The starting design is a 73-residue, three-helix minibinder that sits against a DUF1877 family protein from Micromonosporaceae, chiefly through its first and third helices. Every structure and binding outcome here is computed, not measured.

Target: MGVLYDYFRTGDEEAVAKLMAATDGGPVVREGGSPLVDALDAKGIDPSVVLGKVVSFALDVPWTAGLVGERLVWPDGPGPDPEYEGPWVAALSDRARDALAGVTDDQLPGLADRWSRIEELSHYSDMQPGAMLSVLHEFVGLARRARANAESLYCWICL

Starting design: MTEEEREEKVRRYVEKTARELIEEFLEEADPDEPDEDELDEAIERAEYISDYSDPSGAFARIAMLLMQYLRRR

Backbone model:
Amino acid sequence: MGVLYDYFRTGDEEAVAKLMAATDGGPVVREGGSPLVDALDAKGIDPSVVLGKVVSFALDVPWTAGLVGERLVWPDGPGPDPEYEGPWVAALSDRARDALAGVTDDQLPGLADRWSRIEELSHYSDMQPGAMLSVLHEFVGLARRARANAESLYCWICL
Amino acid sequence: MTEEEREEKVRRYVEKTARELIEEFLEEADPDEPDEDELDEAIERAEYISDYSDPSGAFARIAMLLMQYLRRR
């Protein structure tokens, strides 16, 4: 199946660890019941590249691999294992949060249109401008709420 | 475009992006820390087992491996 990406906001790495313990390692976005945390399911949108590209558009800078500043925060554990398929949680930088939070409603359609046209999305027939606008709107909302609460953005990933 | 041409285009983008991810993480690492042979082997294995028909998954696997390596070192 495809890779799962759940983006969420919470206070710090301790809160991430508690969330992972409470969900037995995720997923963070759950079907049914009350949500445990403010989160969105963003299938196909990895933090480094696909999200990083729209962040670069919002900042009006060239994309770089380190732009969103992702940093592994969960699980604690062993050294590199290329066969590990998840789950894990990465924190995104304050710069990435603030770039998304600073997107105005007037900017959304143009950014979403550019985002829908990146090469990395050419493999997903359902990543049309309208769908990307809805997703970008959710990211911007999540980032605004994170910033308003002095929180970071995190991404839960399972291959 | 043929399916073969599409697969090759996807592979080239994944390899290019993986190279950029590697370079960025290495620039942020302690200059004395990366064991180049160990890192190259881990990346080669991750690329071997990655599903290039799903580029998002390949990007995530490479990024996760590099973050684990740097955290360990």

Helix 1 runs past the target's His123, Val49 and Ala65. Helix 3 lays Phe59 against target Val49 and Met64 against target Trp88, then follows the target's proline-rich loop around Pro80 and Pro82, which helix 2 also reaches.

The first design is E20Q+R45H+L65V. Originally, Glu20 grazes target Trp63 and Ala65, Arg45 forms a salt bridge with target Glu83, and Leu65 covers target Pro80 through Pro82. The predicted effect is strongly positive, and this design becomes the incumbent, the best so far and the base for further replacements. Gln20 rests against target Trp63, His45 hydrogen-bonds to Glu83, and Val65 keeps Pro82. Their contributions cannot be separated.

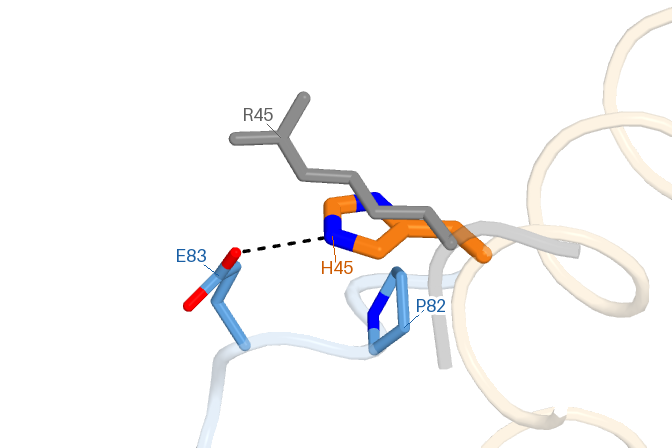
R45H beside target Pro82 and Glu83, with the old side chain gray, the new one orange and target residues blue. These views use one predicted model apiece and draw its polar contacts as dashes; the discussion ignores those that don't recur across predictions.

Next comes V14N+Q20R+A42W. Val14 has no consistent partner, Gln20 meets target Trp63, and Ala42 in helix 2 skims the proline-rich loop. The predicted effect is strongly negative. Trp42 spreads over that loop and Arg20 bonds to Trp63's backbone, but binder Glu24 loses target Ala65. Asparagine, a poor helix former, may unsettle helix 1.

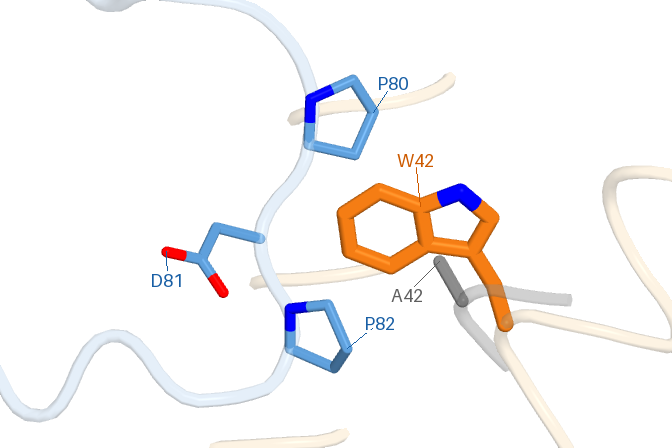
A42W with target Pro80, Asp81 and Pro82.

Q68M replaces a helix 3 glutamine that touches target Leu72, Gly79 and Pro80 and hydrogen-bonds to Asp81's backbone. With a positive predicted effect, it joins the incumbent. Met68 lies among target Leu72, Pro80 and Tyr84, suggesting that nonpolar contact is worth more here than the hydrogen bond.

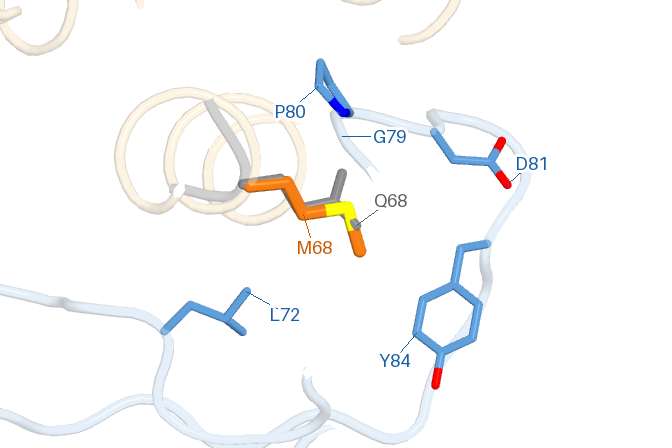
Q68M among target Leu72, Pro80, Asp81 and Tyr84.

In A46M+P55Y+M67N, the outgoing Ala46 brushes target Pro82, Pro55 meets target Glu120 and Tyr124, and Met67 spans target Glu70 through Leu72 and Ala90. Here the predicted effect is sharply negative. Tyr55 hydrogen-bonds to target Glu119 and His123, but Met46 finds no stable partner and Asn67 loses Glu70 and Ala90. Reduced packing may outweigh the new bonds.

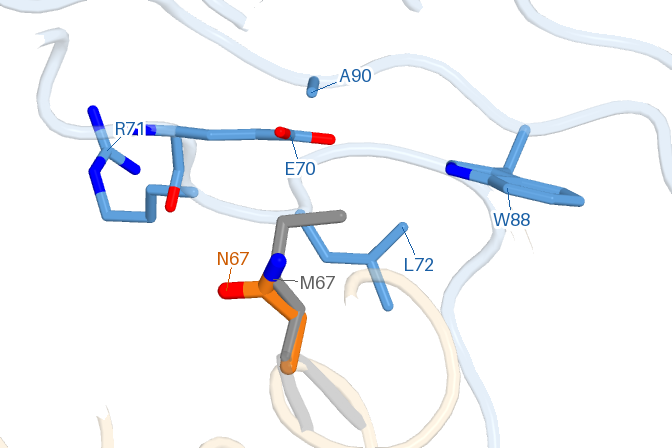
M67N near target Glu70, Arg71, Leu72 and Ala90.

L21F changes a helix 1 leucine lying against target Val49 and Ala65. Its predicted effect is strongly negative. The ring meets target Ser48 and Ala65, while binder Thr17 loses target Val49 and Trp63. In this pose, the added bulk seems to pry that stretch of helix away.

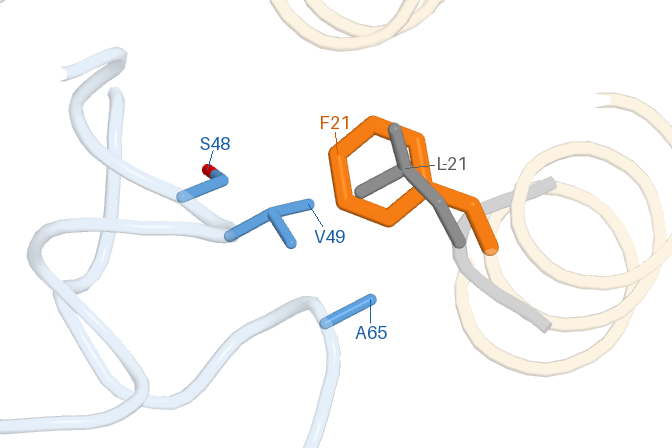
L21F beside target Ser48, Val49 and Ala65.

V10I+L21F+M68Q alters the same leucine, along with Val10, loosely near target His123, and Met68, against target Leu72, Pro80 and Tyr84. Again the predicted effect is large and negative. Ile10 engages His123 and Gln68 regains its backbone bond, but Thr17 loses the same partners, plausibly for the same reason.

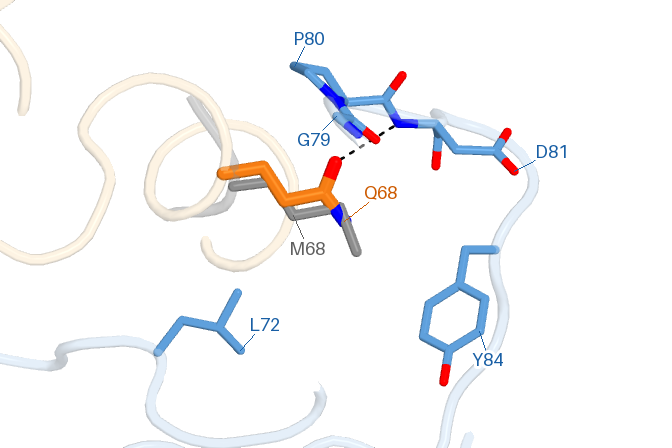
M68Q among target Leu72, Pro80, Asp81 and Tyr84.

A63V enlarges a helix 3 alanine that only just reaches target Glu70. The predicted effect is strongly negative. Val63 presses against Glu70, and the helix loses hydrogen bonds to target Tyr5 and Pro75. A branched, nonpolar group probably suits this acidic spot poorly.

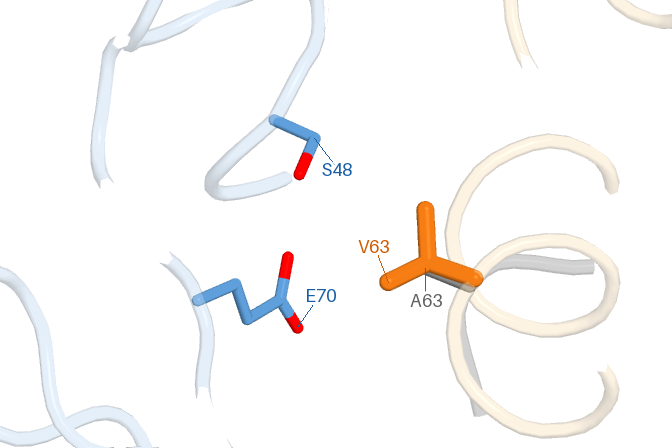
A63V with target Ser48 and Glu70.

Binder Glu24 lies along target Thr64 and Ala65, hydrogen-bonding to the latter's backbone. For E24Y, the predicted effect is heavily negative. Tyr24 contacts target Ala65 and Gly66 without that bond, which may have helped anchor helix 1.

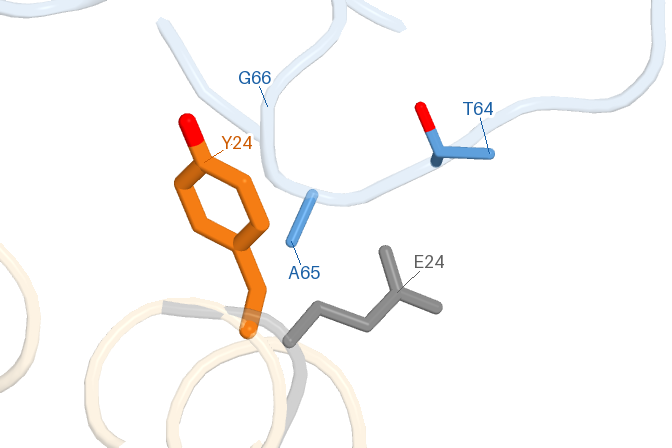
E24Y along target Thr64, Ala65 and Gly66.

E24Y+P55L+S56D combines that replacement with two at the start of helix 3, where Pro55 touches target Glu120 and Tyr124 and Ser56 hydrogen-bonds to target Tyr5 and Gly44. The predicted effect is strongly negative. The binder cannot be placed reliably, so there are no new contacts to explain the result.

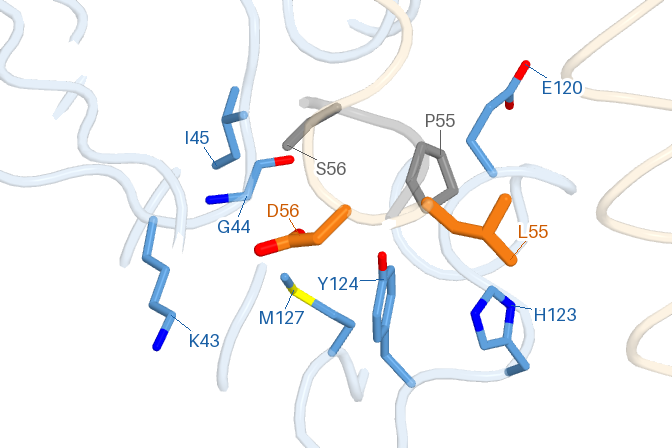
S56D and P55L laid onto the earlier design's pose, near target Gly44, Glu120, His123 and Tyr124.

F59R exchanges the ring that contacts target Asp46, Val49 and Glu120 for a charged chain. A strongly negative predicted effect follows. Arg59 forms a salt bridge with Asp46, yet binder Thr17 and Pro55 lose contacts. The ring may support neighboring packing in a way arginine cannot.

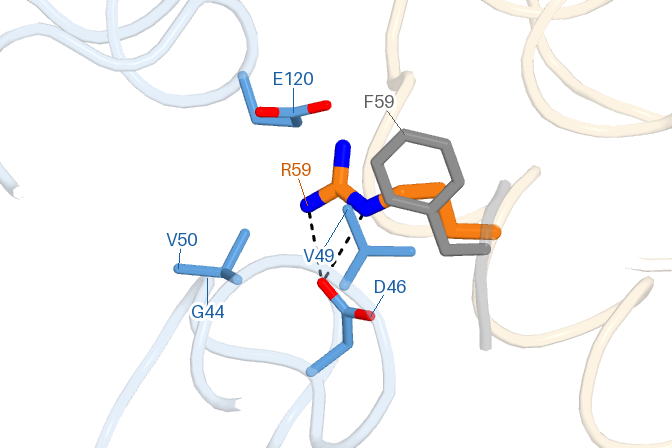
F59R among target Asp46, Val49 and Glu120.

L21F+A63K revisits Leu21, against target Val49 and Ala65, and Ala63, at the edge of target Glu70. The predicted effect is strongly positive, and both replacements enter the incumbent. The pose shifts: Lys63 forms salt bridges with target Asp46 and Glu70, while Phe21 nestles among target Ser48, Val49, Trp63 and Ala65. Since L21F alone is unfavorable, lysine makes the difference, perhaps by drawing the binder into a pose that accommodates the ring.

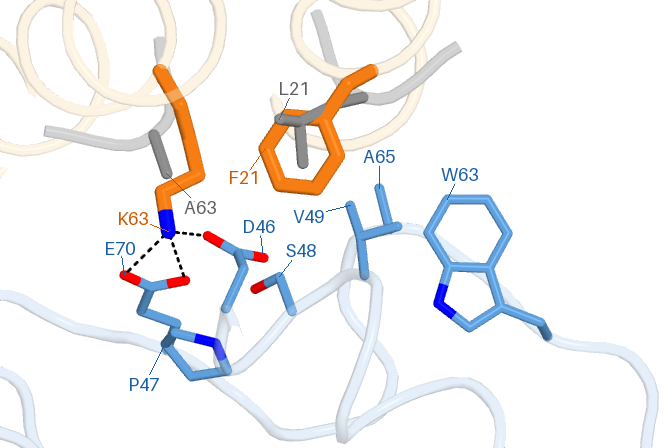
L21F and A63K with target Asp46, Val49, Trp63 and Glu70.

Binder Thr17 now hydrogen-bonds to target Tyr124, and T17V swaps its hydroxyl for a methyl. The predicted effect is negative. Val17 merely grazes target Val49; as the two side chains are similar in shape, the missing bond is the likely cause.

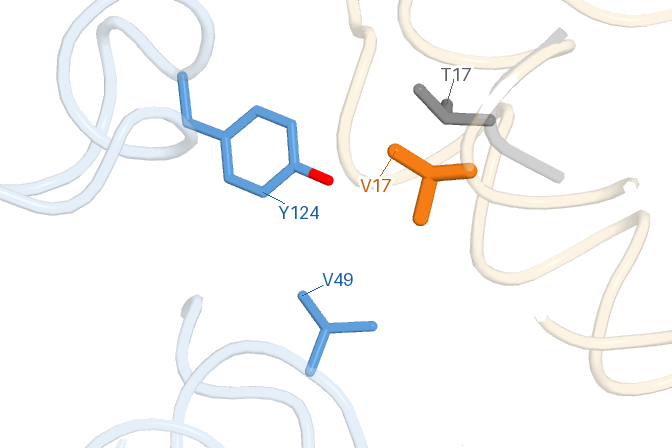
T17V near target Val49 and Tyr124.

E28D+A42R+Y69E changes Glu28, hydrogen-bonded to target Thr64, and Ala42 and Tyr69, both against target Pro80. Together their predicted effect is strongly negative. Arg42 and Glu69 still reach Pro80, but the shorter Asp28 loses its partner, and binder Phe21 and Phe25 shed contacts. A loosened helix 1 or charge beside the proline could be responsible.

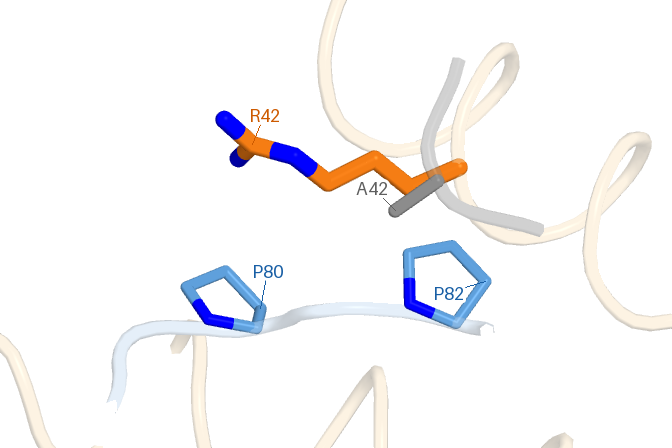
A42R beside target Pro80 and Pro82.

In E24Y+M67F, the old glutamate touches target Thr64 and Ala65, and the methionine target Glu70. The predicted effect is negative. Phe67 keeps Glu70, while Tyr24 trades Thr64 for target Gly66, possibly displacing binder Phe25, which loses that glycine.

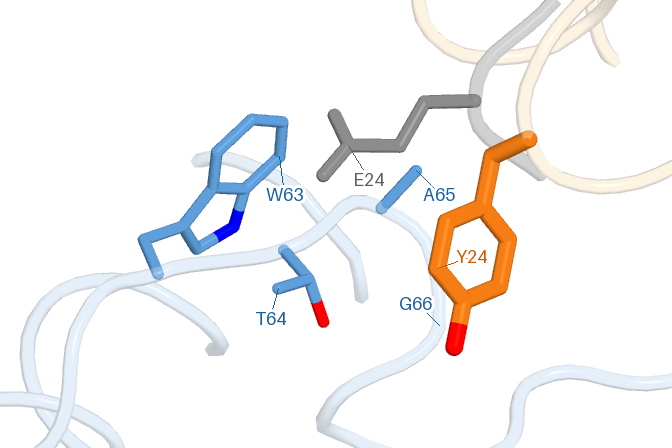
E24Y with target Trp63, Thr64, Ala65 and Gly66.

S56D alone replaces a serine that now leans on target Tyr124. The predicted effect is essentially neutral, and the incumbent stays. Asp56 keeps that contact, suggesting that this pose does not need the serine hydroxyl.

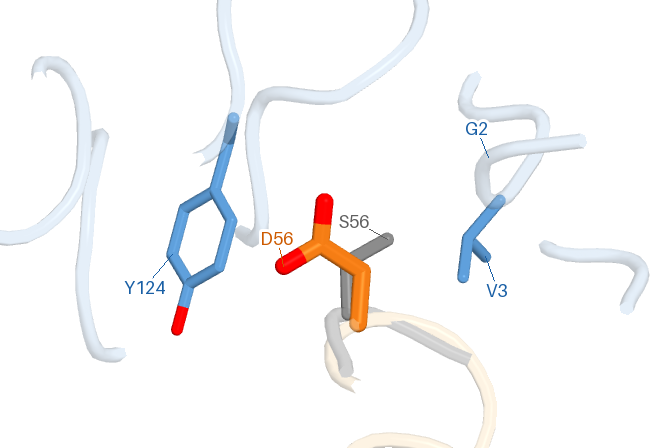
S56D near target Gly2, Val3 and Tyr124.

T17M puts a longer chain in place of the threonine bonded to target Tyr124. Its predicted effect is negative. Met17 reaches target Val49 and Trp63, but this packing apparently fails to repay the lost hydrogen bond.

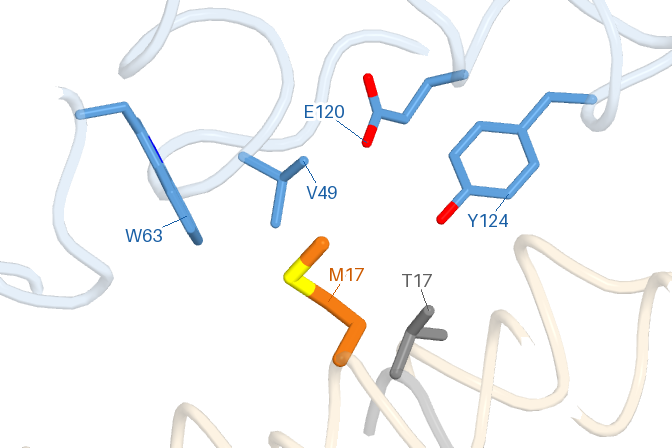
T17M among target Val49, Trp63, Glu120 and Tyr124.

E24Y+S56D changes the glutamate beside target Thr64 and Ala65 and the serine beside target Tyr124. The predicted effect comes out negative. Asp56 retains Tyr124, and Tyr24 again moves to target Ala65 and Gly66. Because S56D alone changes little, the tyrosine probably carries the cost.

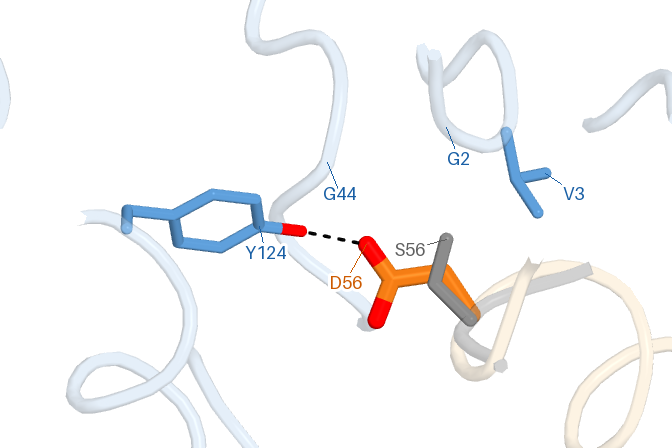
S56D with target Gly2, Val3, Gly44 and Tyr124.

The best design overall carries E20Q+L21F+R45H+A63K+L65V+Q68M. Relative to the start, its predicted effect is strongly positive, and its interface is modelled with confidence.

Final design: MTEEEREEKVRRYVEKTARQFIEEFLEEADPDEPDEDELDEAIEHAEYISDYSDPSGAFARIKMVLMMYLRRR

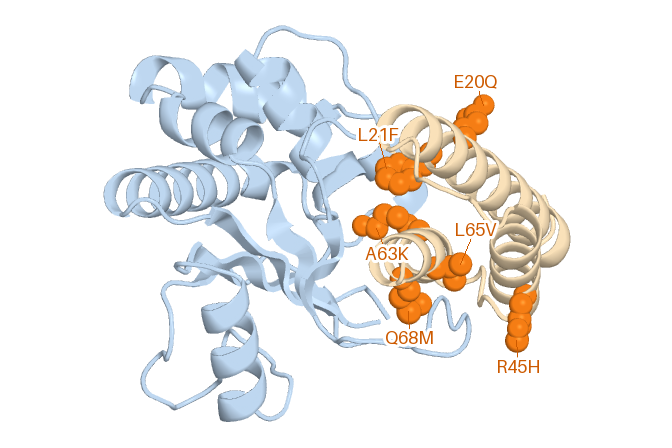
The final complex, with the target pale blue, the binder pale orange and side chains that differ from the start as orange spheres.

Against this target, the predictions favor a long, positively charged side chain at binder position 63, reaching target Asp46 and Glu70, together with an aromatic ring at 21 beside target Val49 and Trp63. Elsewhere on helix 1, they favor threonine at 17 for its bond to target Tyr124, glutamate at 24 and, less certainly, glutamate at 28 near target Thr64.

On helix 3 they favor nonpolar packing from Phe59 and Met68, while position 56 accepts serine or aspartate. Binder Gln20, His45 and Val65 are supported only as a group. Binder Arg61 and Arg71 pair with target Glu85 and Asp76, and Met64 covers target Trp88, though these three positions are untested.

The predictions argue against tyrosine at 24, nonpolar residues at 17, arginine at 59, valine at 63, and Phe21 without Lys63. A new contact that disturbs the packing around it tends to cost more than it gains.